A methionine sits in the middle of a largely hydrophobic helical patch on the target, the sulfur reduction protein DsrE from Alphaproteobacteria. A 66-residue minibinder covers this patch, mainly with its first and third helices. All structures and binding outcomes here are computed predictions rather than measurements.

Target sequence: MKAVLTAAVLVASLAWCGPSQAAPPSAEPYADQKVVYHNDGGHTSISIFKRVYLMMRGLVSDEDVAGEANEAYFQGLLGNIRNHINAVGKEHVRISVVDHSAGVEMFKLANRDKALAAKMDALRADGVRFLICANTLNATHIDWRQLHGVNEEDVVPSGVAEIAKLEGQGYVYIHP

Starting binder: MSKKRNFTRAHREKIKAAIREVLSNVEPSDGELLAELMEILDLAQAGDMNEAFDRFMAFFEREASQ

Predicted complex (target, then binder):
């Protein structure tokens, strides 16, 4: 019973996002916004076959498979941010992404996936800031210099503390 | 397919467990896939780990391309 009600709510949300073609909504249907997206890599929902395949590749080779298990989440995240910018207007939204935990793997994946890298670069060009959790880098032994498009100033001491700081500055928290 | 690798005991058990898990997820009507995976498991149980691994990887690379 409860799962059915949850699904009905989600369907209503999708219907609202999809079919509106009538008015000139570009005349600011949304007020100016500041938002912080929490990229923690999400929940992986890959088949048992793909999960075993990635495990096998990582077992016996020097291949870097970082980010491949979470790729669907990363693609959805970047698509959501693009849609957000399109809906509000580039000059009317301020977006930060705090990349933490498995979310940092998106930047390693982008070293190997040029289409993914291009999406991230386009968002940067539109003013999106990608902030990297130093605690994650230290725990995983990643040097920020090895992360696609990351500069030293993008590295913050703590991802969760940065989210709290941004919320205190009036940013709205989004976990996509 | 003739790559030589040294598998630790832990890795050998992980590979055998993975083959069994994939086997349990193949449709019972897929007799050719079942037979292929059972041959791979037999190789792994017999200690032919490099052959078992190479055939298991080829299975995934073939199936992932579909």
């Amino acid at each position: 019973m409860k799962a059915v009600l949850t699904a009905a709510v989600l369907v209503a949300s999708l219907a609202w996002c999809g079919p509106s073609q009538a008015a000139p909504p570009s005349a600011e249907p949304y007020a100016d916004q500041k938002v912080v997206y929490h990229n923690d890599g999400g929940h992986t929902s890959i088949s048992i076959f793909k999960r075993v395949y990635l495990m096998m590749r990582g077992l016996v080779s020097d291949e870097d498979v970082a980010g491949e298990a979470n790729e669907a989440y990363f693609q959805g995240l970047l698509g959501n941010i693009r849609n957000h910018i399109n809906a509000v207007g580039k000059e009317h939204v301020r977006i930060s992404v705090v990349d933490h935990s498995a979310g940092v793997e998106m930047f390693k994946l982008a070293n190997r996936d040029k289409a993914l890298a291009a999406k991230m670069d386009a968002l940067r060009a539109d003013g999106v800031r990608f902030l990297i959790c130093a605690n994650t880098l230290n725990a995983t032994h990643i040097d920020w210099r090895q992360l696609h498009g990351v500069n030293e100033e993008d590295v913050v001491p703590s991802g969760v503390a940065e989210i709290a700081k941004l919320e205190g500055q009036g940013y709205v928290y989004i976990h996509p | 397919m003739s790559k030589k690798r040294n598998f630790t005991r832990a890795h050998r058990e992980k590979i055998k467990a993975a083959i069994r898990e994939v086997l349990s997820n193949v449709e019972p009507s897929d007799g050719e896939l079942l037979a292929e995976l059972m041959e791979i498991l037999d190789l792994a149980q017999a200690g032919d780990m490099n052959e078992a691994f190479d055939r298991f990887m080829a299975f995934f690379e073939r199936e992932a391309s579909q």

That methionine is target Met56, with Ile48, Phe49, Val52 and Tyr53 to one side and Leu59 and Val60 to the other. Each variant edits the running best, initially the starting binder, and its edits carry forward only if it ranks higher.

## Glu21 to Phe

Modelled with the target, the Glu21 to Phe variant is seemingly a weaker binder. In the binder's first helix, Glu21 rests against target Ile48 and forms a salt bridge with target Arg51. The variant cannot be placed reliably, perhaps because an uncharged ring cannot replace that pairing.

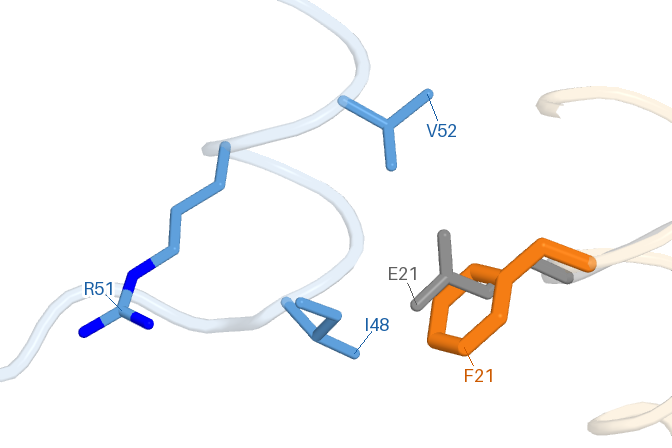
Glu21 to Phe, with the old side chain in gray, the new one in orange, and target Ile48, Arg51 and Val52 in blue. These views use one predicted model apiece and draw its polar contacts as dashes; the text counts only contacts that most of the models share.

## His11 to Met, Glu61 to Val

What His11 to Met and Glu61 to Val do together is leave predicted binding about as it was. Methionine touches target Leu59 just as histidine does, while valine gives up only a glancing contact with target Tyr53, so little changes at the interface.

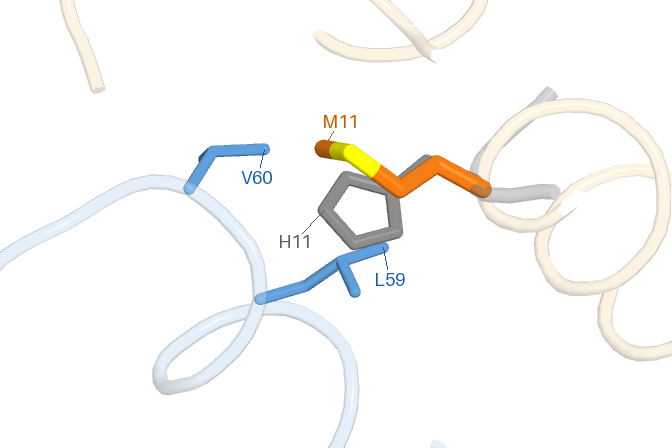
His11 to Met, beside target Leu59 and Val60.

## Phe7 to Tyr

As far as predicted binding goes, Phe7 to Tyr is detrimental. Phe7 reaches from a binder loop onto target Val60, and the variant has no dependable placement. The added hydroxyl may be unwelcome against a side chain that offers no hydrogen bond.

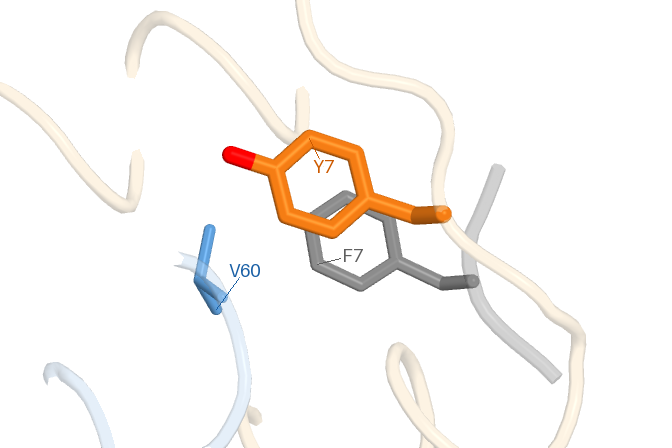
Phe7 to Tyr, beside target Val60.

## Glu21 to Trp

Binding is predicted to be impaired in the Glu21 to Trp variant. Its position on the target is uncertain, but tryptophan, like phenylalanine, cannot form the salt bridge to target Arg51. Charge appears to be worth more here than hydrophobic bulk.

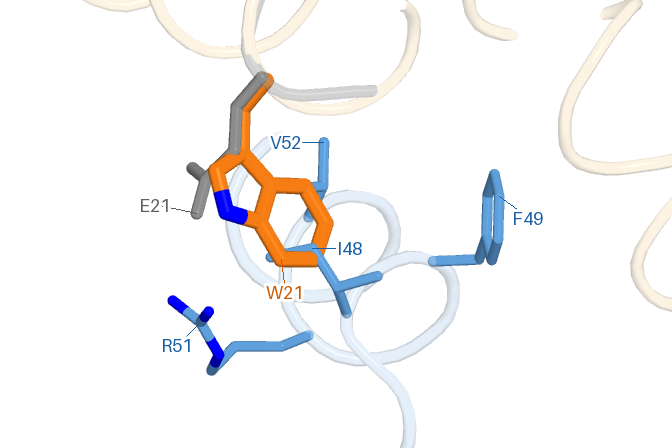
Glu21 to Trp, overlaid on the earlier pose near target Ile48, Phe49, Arg51 and Val52.

## Arg5 to Phe, His11 to Phe

The computed change in binding for Arg5 to Phe with His11 to Phe is a decrease. In the running best, loop residue Arg5 lies against target Val60 and His11 against target Leu59. The variant yields no trustworthy complex, so contacts cannot show which edit is responsible.

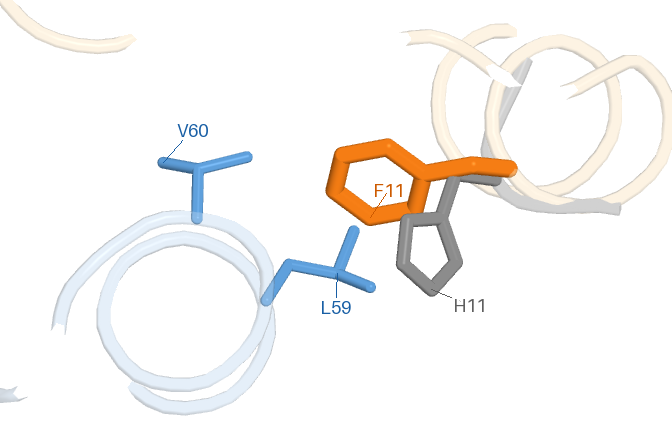
His11 to Phe, overlaid on the earlier pose near target Leu59 and Val60.

## Arg55 to Gln

In the modelled complex, the Arg55 to Gln variant seems no different as a binder. Neither side chain at this third-helix position holds a contact with the target. Elsewhere, binder Ile15 loses touch with target Met56 at no evident cost.

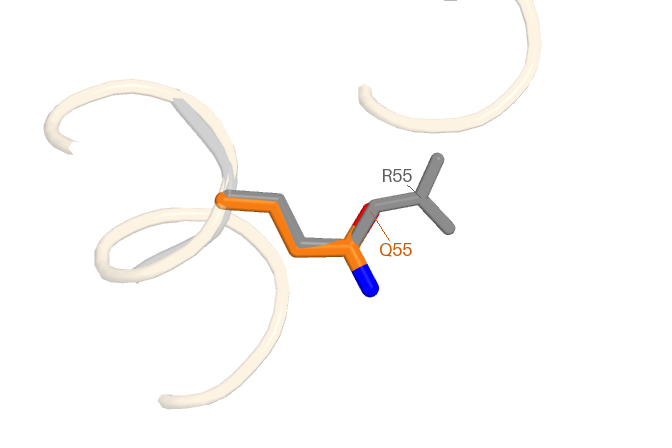
Arg55 to Gln, with the old binder overlaid on the new pose and no target residue near enough to draw.

## Phe53 to Leu

What Phe53 to Leu does is reduce predicted binding. From the binder's third helix, Phe53 covers target Met56 and Val60. The variant cannot be positioned with confidence, and the smaller leucine may fill this space less well than a ring.

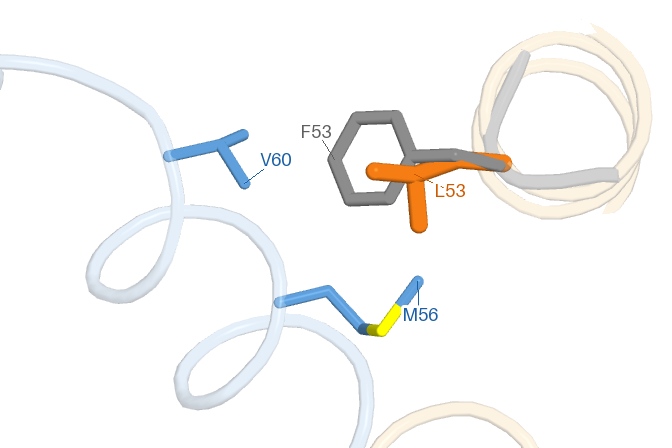
Phe53 to Leu, overlaid on the earlier pose near target Met56 and Val60.

## Phe60 to Tyr

For predicted binding, Phe60 to Tyr is beneficial, and this variant becomes the running best. The third-helix ring stays against target Phe49 and Tyr53 but trades Val52 for Lys50. Binder Ala18 also gains contact with target Val52, and binder Phe56 with target Tyr53. No new hydrogen bond appears, so the gain may come from adjusted packing.

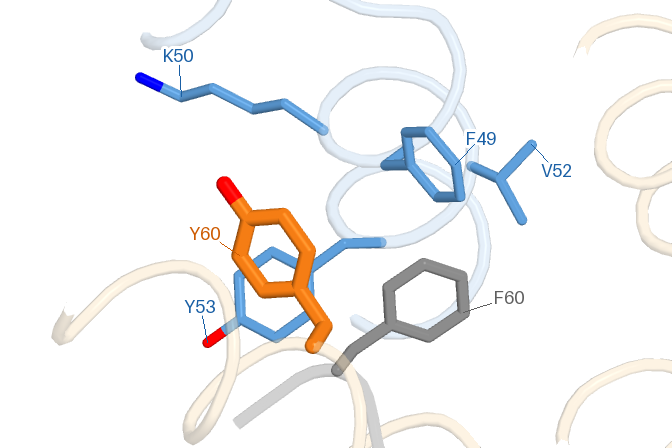
Phe60 to Tyr, among target Phe49, Lys50, Val52 and Tyr53.

## Arg5 to Ala, Glu21 to Trp

In computed binding, the variant with Arg5 to Ala and Glu21 to Trp is severely impaired. The original residues touch target Val60 and pair with target Arg51, respectively, and no reliable complex replaces that arrangement. The loss exceeds that of Glu21 to Trp alone, hinting that Arg5 contributes, although the running best has changed in between.

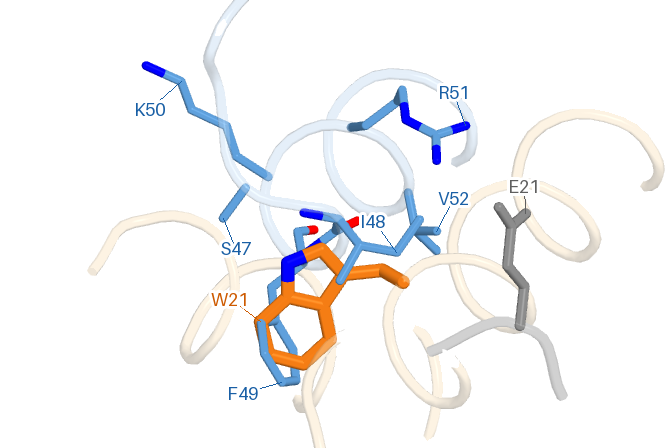
Glu21 to Trp, overlaid on the earlier pose along target Ser47 through Val52.

## Ala18 to Met, Phe59 to Tyr

Ala18 to Met with Phe59 to Tyr brings a decrease in expected binding. Binder Ala18, in the first helix, meets target Val52, and binder Phe59, in the third, meets target Phe49. The variant's placement is unresolved. Crowding by methionine or an ill-suited hydroxyl could each explain the loss.

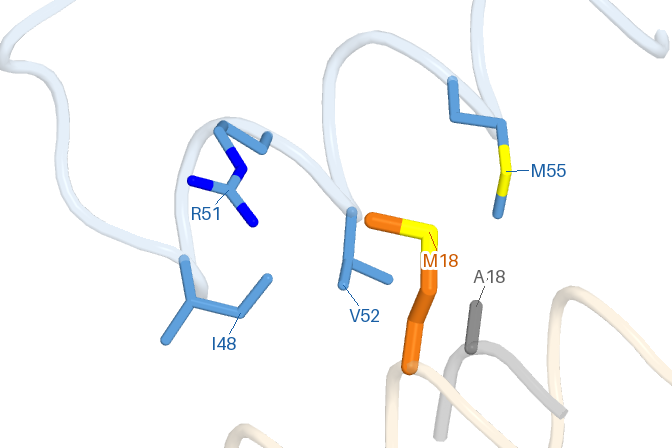
Ala18 to Met, near target Ile48, Arg51, Val52 and Met55.

## Met57 to Asp, Glu61 to Asn

The variant with Met57 to Asp and Glu61 to Asn is modelled as a far weaker binder. Binder Met57 lies across target Tyr53, Met56 and Arg57, and Glu61, a turn along the third helix, also touches that tyrosine. The new contacts are uncertain. Burying a short, charged aspartate is plausibly costly, but neither edit is tested alone.

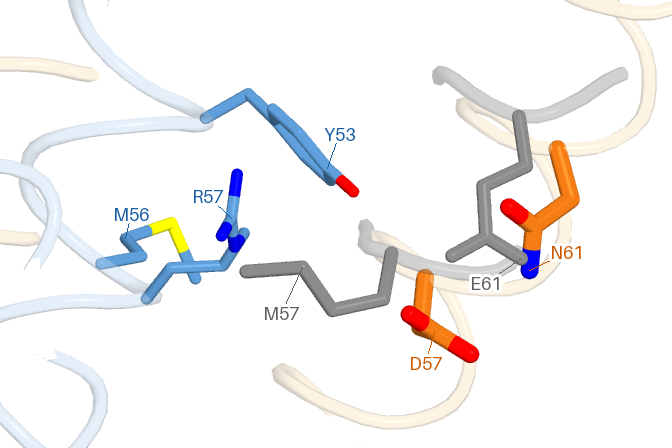
Met57 to Asp and Glu61 to Asn, overlaid on the earlier pose near target Tyr53, Met56 and Arg57.

## Phe53 to Tyr, Tyr60 to Leu

What Phe53 to Tyr and Tyr60 to Leu do together is greatly boost predicted binding, and both enter the running best. Binder Tyr53 keeps the ring's contacts with target Met56 and Val60, and adds hydrogen bonds to target Ser61 and the Met56 backbone. Binder Leu60 stays against target Phe49 and Tyr53 and touches Val52 in place of Lys50.

Other contacts shift as well. Binder Ile15 gains target Val60, Ala18 moves from target Val52 to Met56, and Glu63 reaches target Phe49, while His11 leaves target Leu59 and Phe56 leaves target Tyr53. The hydrogen bonds are an appealing explanation, but the credit belongs to the pair of edits.

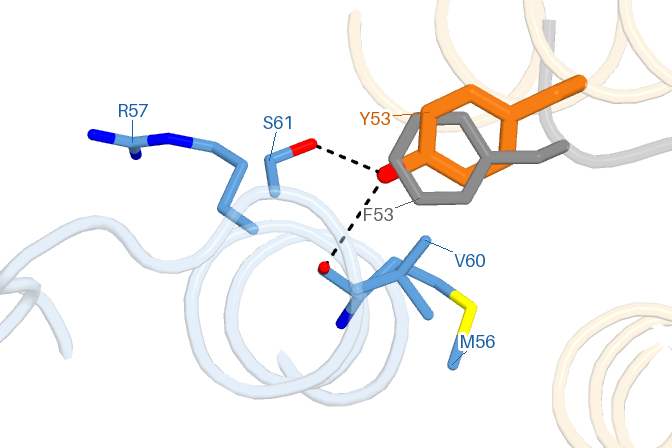
Phe53 to Tyr, beside target Met56, Arg57, Val60 and Ser61.

## Arg9 to Pro

As far as modelled binding goes, Arg9 to Pro is neutral. Neither residue engages the target consistently. Proline often disrupts helices, but is probably tolerated this close to the start of the binder's first helix.

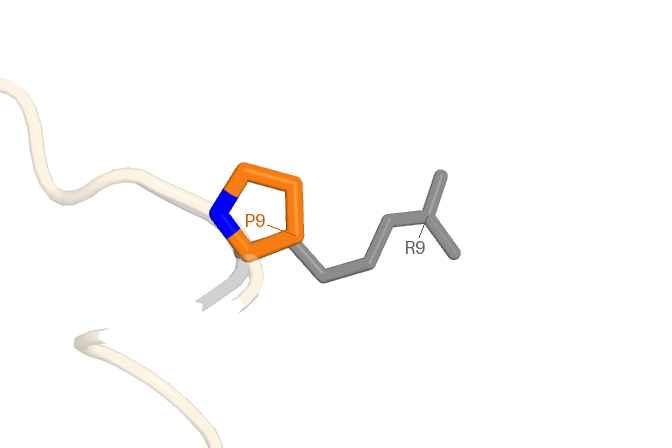
Arg9 to Pro, with no target residue close enough to show.

## Tyr53 to Met

Predicted binding is heavily impaired by editing binder Tyr53 to Met. Methionine still touches target Met56 and Val60, but the hydrogen bonds are gone. Binder His11 and Ile15 also leave target Val60, while His11 and Lys14 meet target Leu59. Hydrophobic contact alone apparently cannot match tyrosine here.

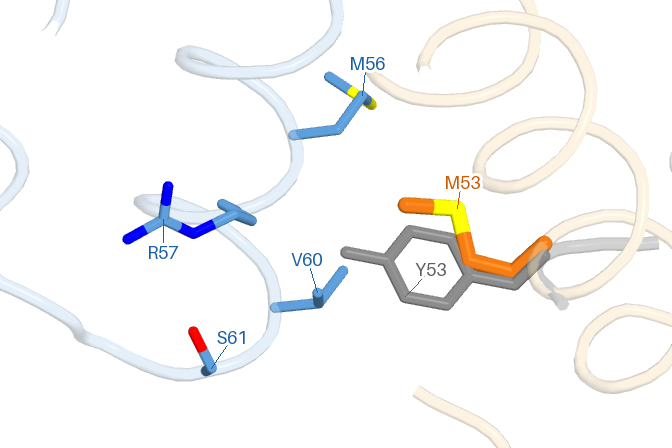
Tyr53 to Met, beside target Met56, Arg57, Val60 and Ser61.

## Tyr53 to Trp, Glu61 to Phe

The computed change for binder Tyr53 to Trp with Glu61 to Phe is a large decrease in binding. Tryptophan still covers target Met56 and Val60, and phenylalanine touches target Tyr53, but both positions lose their hydrogen bonds, including the one from Glu61 to that tyrosine. Binder Ile15 and Met57 also lose target Val60 and Arg57, respectively. The missing polar contacts probably matter, though each edit's share is unknown.

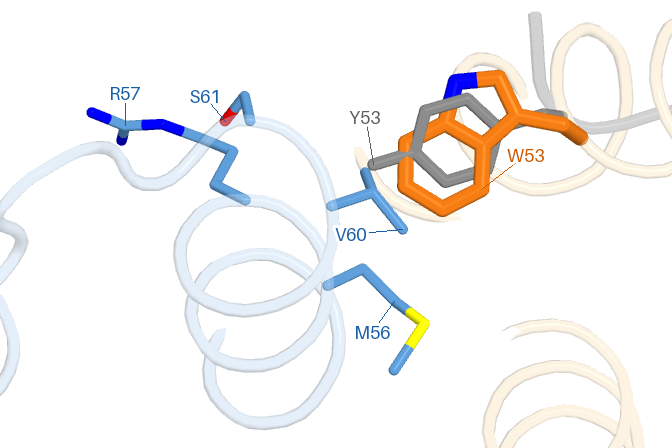
Tyr53 to Trp, beside target Met56, Arg57, Val60 and Ser61.

## Phe7 to Leu, Phe56 to Tyr

Modelled with the target, the variant with Phe7 to Leu and Phe56 to Tyr seems a much weaker binder. Binder Phe7 rests on target Val60, and Phe56, in the third helix, on target Val52 and Met56. No convincing complex emerges. A smaller loop residue, a hydroxyl in nonpolar surroundings, or both could be responsible.

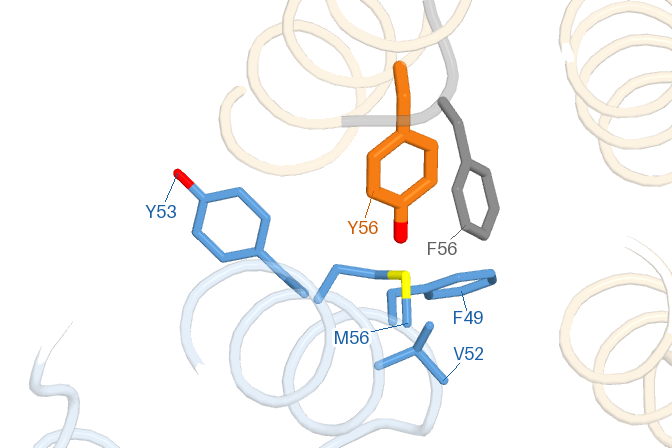
Phe56 to Tyr, overlaid on the earlier pose near target Phe49, Val52, Tyr53 and Met56.

## Val26 to Lys

Val26 to Lys leaves expected binding essentially as it was. In a binder loop, Val26 touches target Phe49, whereas lysine makes no lasting contact. This interaction therefore appears dispensable.

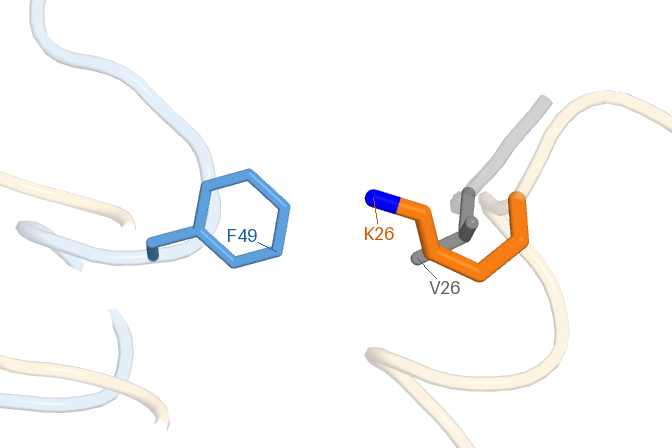
Val26 to Lys, near target Phe49.

## What the predictions favor

The overall best design differs from the start by Phe53 to Tyr and Phe60 to Leu, and ranks far above it in predicted binding, with a confidently modelled interface.

Final binder: MSKKRNFTRAHREKIKAAIREVLSNVEPSDGELLAELMEILDLAQAGDMNEAYDRFMAFLEREASQ

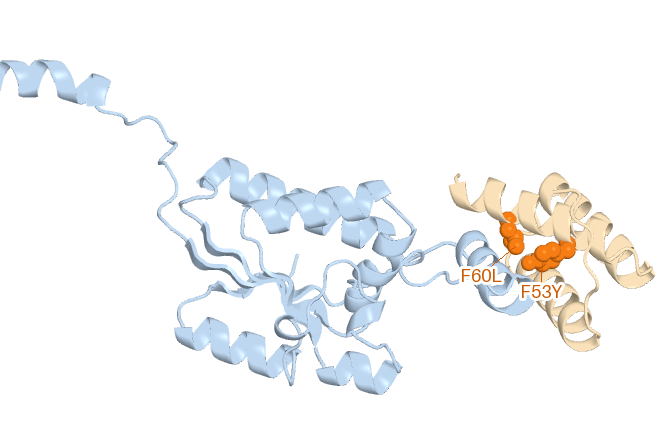
The final complex, with the target in pale blue, the binder in pale orange and side chains that differ from the start as orange spheres.

The predictions favor a hydrophobic face over target Phe49, Val52, Tyr53, Met56 and Val60, supported by well-placed hydrogen bonds. The clearest preference is tyrosine at binder position 53, which combines ring packing with bonds to target Ser61 and the Met56 backbone. Binder Phe56, Met57, Phe59 and Leu60 continue the face, though leucine's advantage is never isolated, and Glu61 bonds to target Tyr53. Binder Phe7, His11 and Ile15 gather around target Val60, while the small Ala18 and Val22 fit further along the target helix.

The predictions disfavor a hydroxyl on binder Phe7, and leucine or methionine at position 53. They also disfavor aromatic replacements for Glu21, although its salt bridge is not among the final contacts. Aspartate at 57, tyrosine at 56, tryptophan at 53 and methionine at 18 are suspect, on the evidence of paired edits only. Binder positions 9, 26 and 55 accept the replacements tried with little predicted effect.